Mutating a nanobody against a DUF6630 family protein

The target was a DUF6630 family protein from Metabacillus fastidiosus.

Target sequence: MDLYSKIIKEKIFSVKEAEEAFDYLNDNYYVAYIDWKLDFEDVVYNLNLLLHKLGYEQLELRDNDDLLGEEAIEYIAKYINNENWECISIDVDTDGLYIGIVNLRHIEELEKAVEQLGYKLYRY

Starting nanobody, numbered sequentially along the chain: QVQLVESGGALVQPGGSLRLSCAASGFTTNDYHSRWYRQAPGKEREWVAGMVASTRRTSYEDSVKGRFTISRDDARNTVYLQMNSLKPEDTAVYYCNVIGDSNYWGQGTQVTVSS

Every structure and binding effect described here was predicted by computation rather than measured.

The first mutant was Arg35Pro/Ser54Leu, and the predicted verdict was a badly impaired binder. The nanobody's Arg35, in CDR1, had formed a salt bridge with target Glu71 and a hydrogen bond to the backbone of target Asp66, while Ser54, in CDR2, had hydrogen-bonded to target Glu74. The mutant could not be placed reliably on the target. Proline can replace neither arginine interaction and constrains the backbone, making it a plausible culprit, though the pair did not separate the effects.

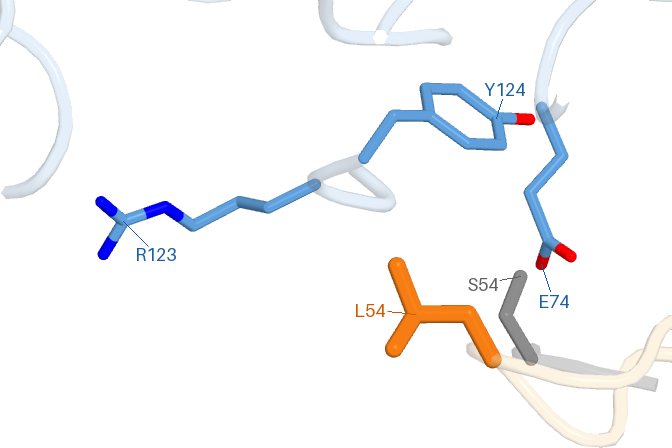
Ser54Leu near target Glu74, Arg123 and Tyr124, with the old side chain gray, the new one orange and target residues blue. Here and below, any dashes link polar atoms that lie close in one sampled model; some don't hold up in repeat predictions, and the text doesn't count them.

It seemed from the prediction that His33Arg left affinity much lower. This CDR1 histidine had rested against target Glu71 and Glu74, and with arginine no dependable pose emerged. A positive charge might look attractive beside glutamates, but the site may have needed the compact ring more.

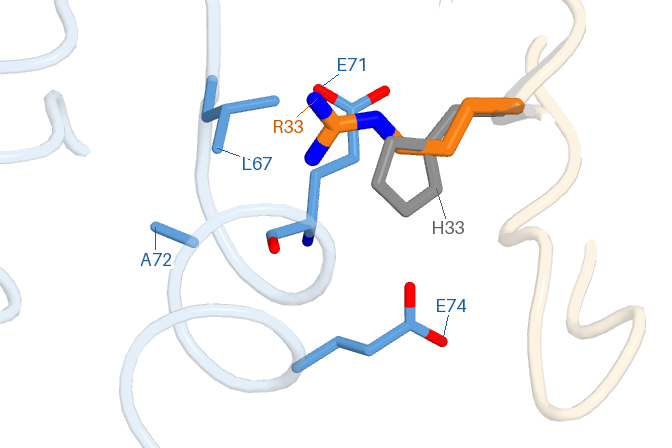
His33Arg laid onto the earlier pose, with target Leu67, Glu71, Ala72 and Glu74.

By the model's reckoning, Ser54Arg/Arg57Asp bound far more weakly than the running best, still the starting design. Arg57, in CDR2, had made salt bridges with target Glu70 and Asp91, lain against Leu97 and Tyr122, and hydrogen-bonded to the backbone of Thr94 and Gly96. The mutant's position was uncertain. Aspartate would bring negative charge to an acidic site, a likely liability, although replacing Ser54 beside Glu74 could also have contributed.

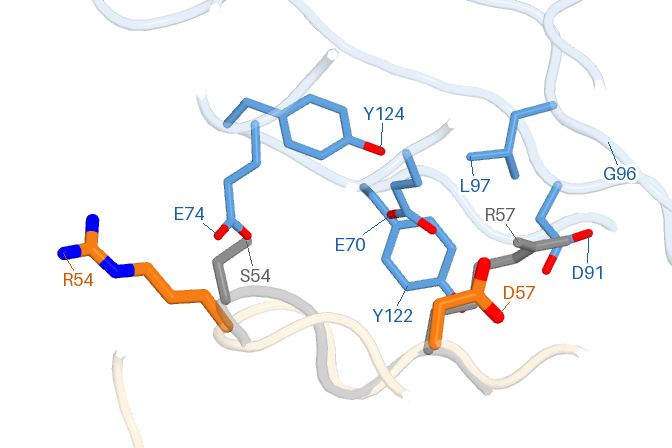
Ser54Arg/Arg57Asp, with target Glu70, Glu74, Asp91, Gly96, Leu97, Tyr122 and Tyr124.

For Val52Ser/Asn103Asp, the computed verdict was an impaired binder. Val52, in CDR2, had leaned on target Glu70, and Asn103, in CDR3, had just grazed target Asp66. No convincing complex was obtained. Either the loss of valine's nonpolar surface or a new negative charge near Asp66 could have been responsible.

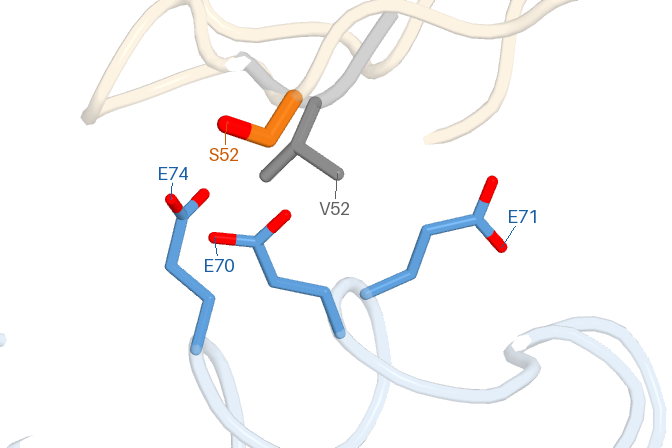
Val52Ser, with target Glu70, Glu71 and Glu74.

Arg35Lys appeared to lower the predicted affinity, and it too left the pose unresolved. Lysine keeps the charge but lacks arginine's broad guanidinium group, which can donate hydrogen bonds in several directions. Engaging target Glu71 and the Asp66 backbone together therefore probably required arginine's geometry as well as its charge.

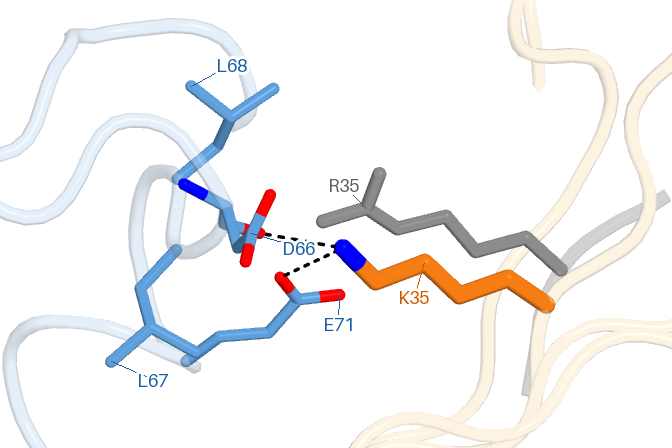
Arg35Lys, with target Asp66, Leu67, Leu68 and Glu71.

The model rated Arg35Met/Arg57Met a far weaker binder than the running best and could not settle its position. Methionine is long and flexible but neutral, so it could not preserve the salt bridges to target Glu71, Glu70 and Asp91. That loss was the likely cause, though each position's share was unknown.

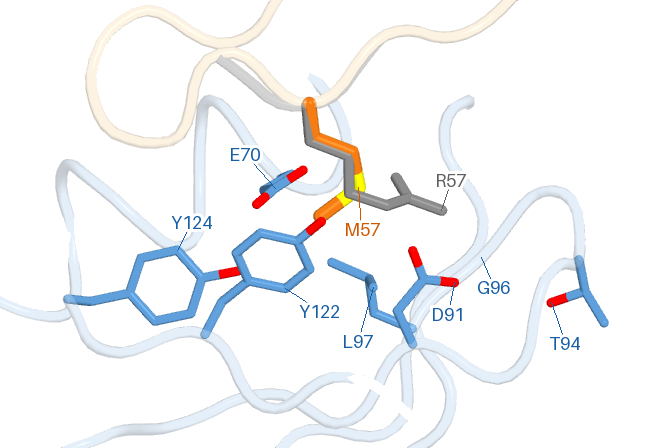
Arg57Met laid onto the earlier pose, with target Glu70, Asp91, Thr94, Gly96, Leu97, Tyr122 and Tyr124.

With Val52Arg/Arg57Met, the prediction was a severely impaired binder. Both original side chains had touched target Glu70, and the mutant had no trustworthy pose. Moving the arginine within CDR2 preserved net charge, so the result suggested that placement mattered, whether through crowding at position 52 or lost salt bridges at 57.

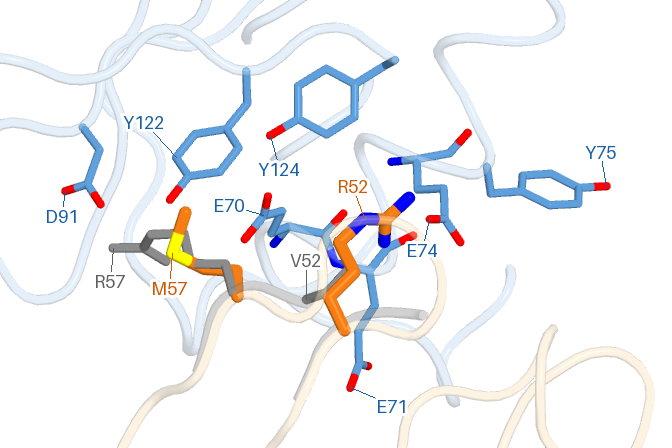
Val52Arg/Arg57Met laid onto the earlier pose, with target Glu70, Glu71, Glu74, Tyr75, Asp91, Tyr122 and Tyr124.

Ser34Thr/Ser54Leu seemed to raise the predicted affinity, and it became the running best. Position 34, in CDR1, made no consistent target contact with either residue. Leu54 gave up serine's side-chain hydrogen bond to target Glu74 but kept the backbone one, stayed against that glutamate and reached Tyr124. In CDR3, Asn103 now nestled against and hydrogen-bonded to target Asp66, while Ile99 drew away from it. Leucine against an aromatic ring was an appealing explanation, but an indirect effect of Thr34 remained possible. Leucine's presence here also pointed to proline as the trouble in the first mutant.

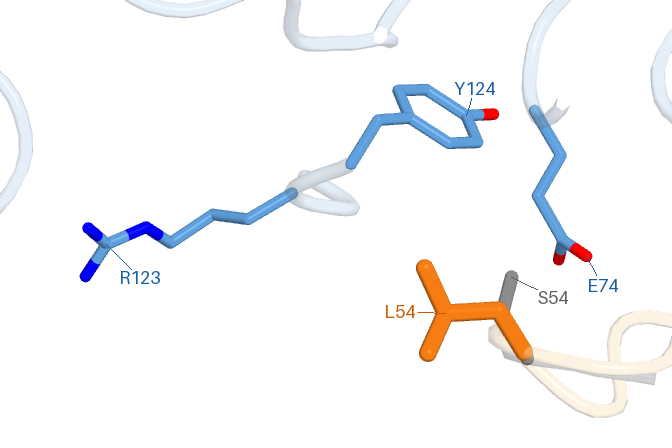
Ser54Leu, with target Glu74, Arg123 and Tyr124.

By the model's estimate, Asp31Phe bound about as well as the running best, and it was not kept. This CDR1 aspartate had made no lasting target contact, and phenylalanine only brushed target Glu74. Elsewhere, Val52 met target Glu71 and the Ala53 backbone hydrogen-bonded to Glu74, while Arg57 lost its bond to the Gly96 backbone. Position 31 was probably too peripheral for the ring to add much.

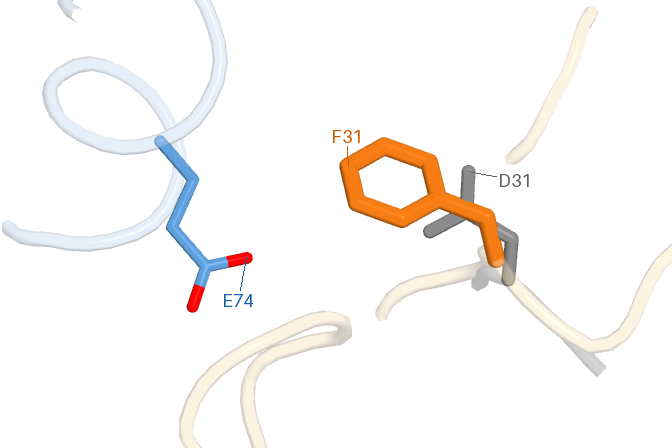
Asp31Phe, with target Glu74.

The computed verdict on Leu54Ala was an impaired binder. Alanine retained the backbone hydrogen bond and contact with target Glu74 but no longer reached Tyr124. In CDR3, Ile99 moved against target Asp66 and Leu67 as Asn103 loosened its contact with Asp66. This single mutation supported the idea that leucine's reach toward the tyrosine was useful.

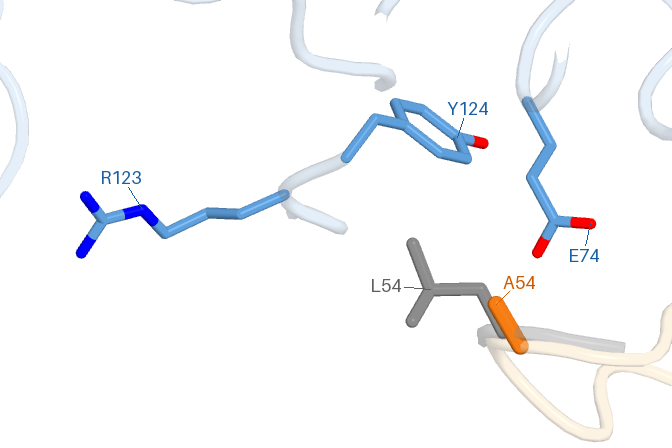
Leu54Ala, with target Glu74, Arg123 and Tyr124.

Ile99Asp appeared to leave the modelled affinity far lower. The CDR3 isoleucine had only skimmed target Asp66 and Leu67, but its replacement put a negative charge close to Asp66, and Asn103 lost its hydrogen bond and contact there. New contacts of Thr55 with target Glu70 and Ser59 with target Trp36 did not compensate. Repulsion was the likely cause, showing how a lightly engaged position can still be sensitive to charge.

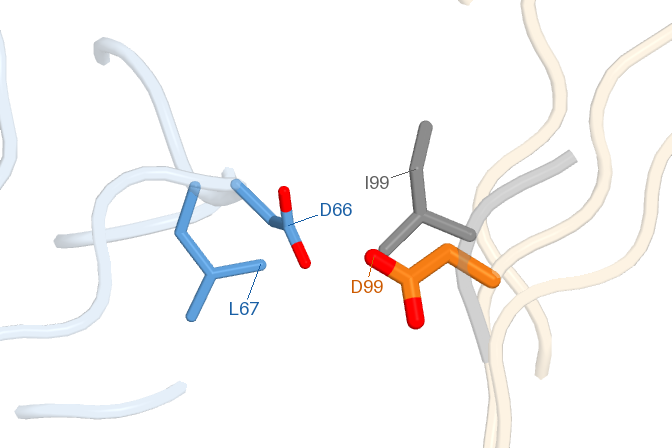
Ile99Asp, with target Asp66 and Leu67.

The model judged Arg57Ile a weaker binder than the running best. Isoleucine still touched target Glu70 and Tyr122, but the salt bridges to Glu70 and Asp91, the Leu97 contact and the bond to the Gly96 backbone disappeared. Leu54 also left target Tyr124, although Val52 gained contact with Glu71 and Ser59 with Trp36. Nonpolar surface apparently did only part of arginine's job.

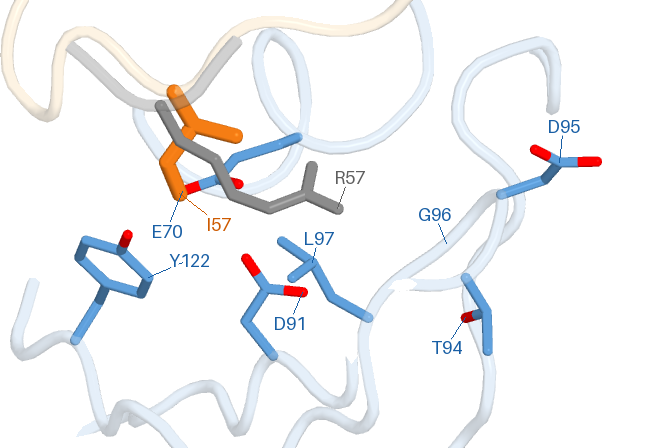
Arg57Ile, with target Glu70, Asp91, Thr94, Asp95, Gly96, Leu97 and Tyr122.

For Ala53Ser/Ile99Tyr, the predicted verdict was an improved binder, and both mutations were carried forward. In CDR2, Ser53 hydrogen-bonded to target Glu74, which alanine had scarcely reached. Tyr99 lay against target Asp66 and Leu67 more fully than isoleucine had. The gain came despite Asn103 losing its interactions with Asp66 and Arg57 its bond to Gly96. A small donor beside a carboxylate and a broad, uncharged ring both made chemical sense, but neither was tested alone.

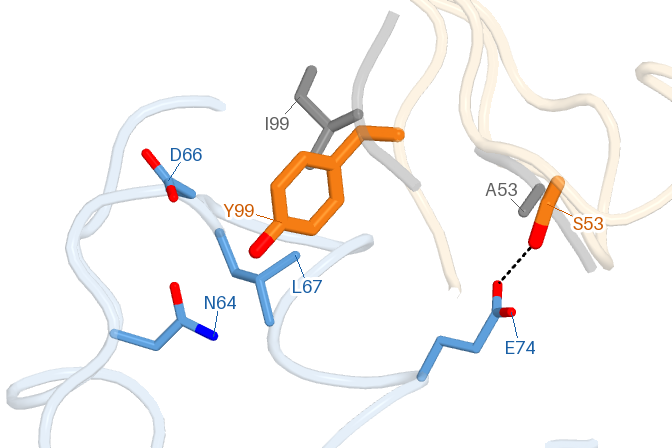
Ala53Ser/Ile99Tyr, with target Asn64, Asp66, Leu67 and Glu74.

Ser59Thr seemed to lift the predicted affinity further and became the running best. This CDR2 position lay against target Trp36 both before and after. Threonine's extra methyl group may have fitted the indole more snugly, but the unchanged contacts did not explain the gain.

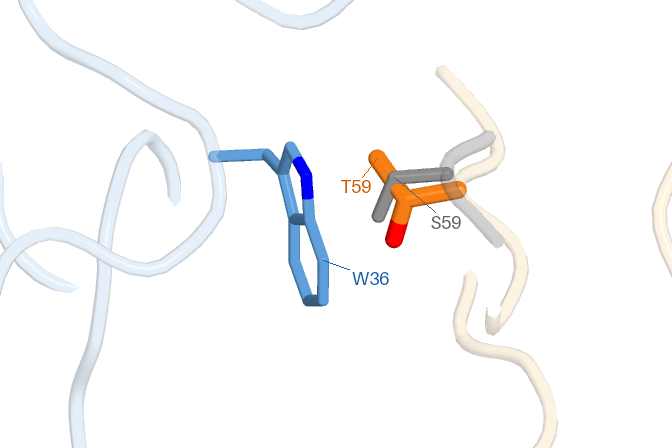
Ser59Thr, with target Trp36.

By the model's reckoning, Arg57Gln bound far more weakly than the running best. Arginine had still been bridging target Glu70 and Asp91 and lying against Leu97 and Tyr122, and glutamine yielded no reliable pose. Being shorter and neutral, it presumably could not serve this acidic site despite its capacity for hydrogen bonding.

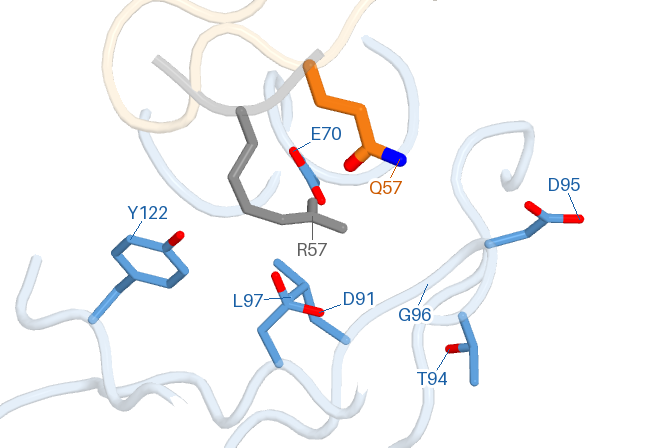
Arg57Gln, with target Glu70, Asp91, Thr94, Asp95, Gly96, Leu97 and Tyr122.

Val52Ile/Ser53Leu was predicted to be a badly impaired binder. Ile52 kept valine's contact with target Glu70 and added Glu71, whereas Leu53 lost serine's hydrogen bond to Glu74 and made only glancing contact. Losing that bond, or crowding CDR2 with larger side chains, could have caused the drop, but the pair left the blame unassigned.

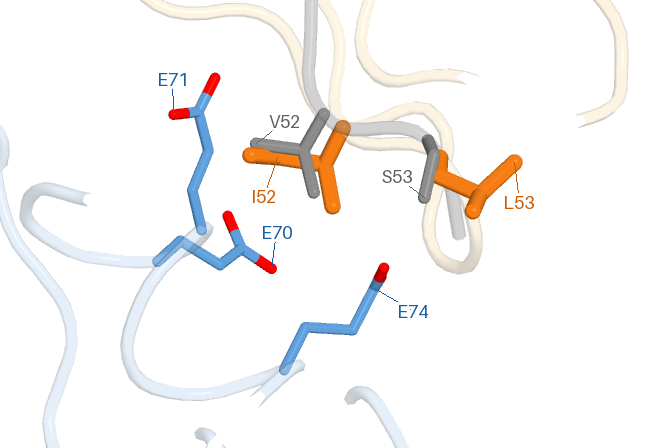
Val52Ile/Ser53Leu, with target Glu70, Glu71 and Glu74.

The best design overall was therefore Ser34Thr/Ala53Ser/Ser54Leu/Ser59Thr/Ile99Tyr. It was predicted to bind far better than the start, with moderate confidence in the modelled interface.

Final sequence: QVQLVESGGALVQPGGSLRLSCAASGFTTNDYHTRWYRQAPGKEREWVAGMVSLTRRTTYEDSVKGRFTISRDDARNTVYLQMNSLKPEDTAVYYCNVYGDSNYWGQGTQVTVSS

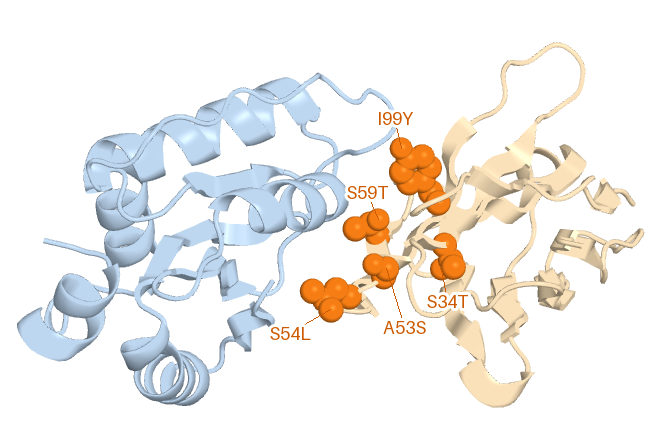
The whole final complex, with the target pale blue, the binder pale orange and side chains that differ from the start shown as orange spheres.

Against this acidic surface, the predictions favored precisely placed arginines on the binder: Arg35 for target Glu71 and the Asp66 backbone, and Arg57 for target Glu70 and Asp91. Around them, they favored compact His33 and Val52 against the helical glutamates, Leu54 reaching target Tyr124 and Thr59 against target Trp36. Ser53 donating to target Glu74 and Tyr99 covering target Asp66 and Leu67 were favored as a pair. The binder's Thr55, beside Glu70 and the target's terminal tyrosines, and its framework Trp47 and Lys65, meeting Trp36 and Asp95 respectively, also contributed contacts but were never varied. The predictions argued against replacing either arginine, even with lysine at 35, against putting negative charge near target Asp66, and against adding arginine or bulk simply because a glutamate lay nearby.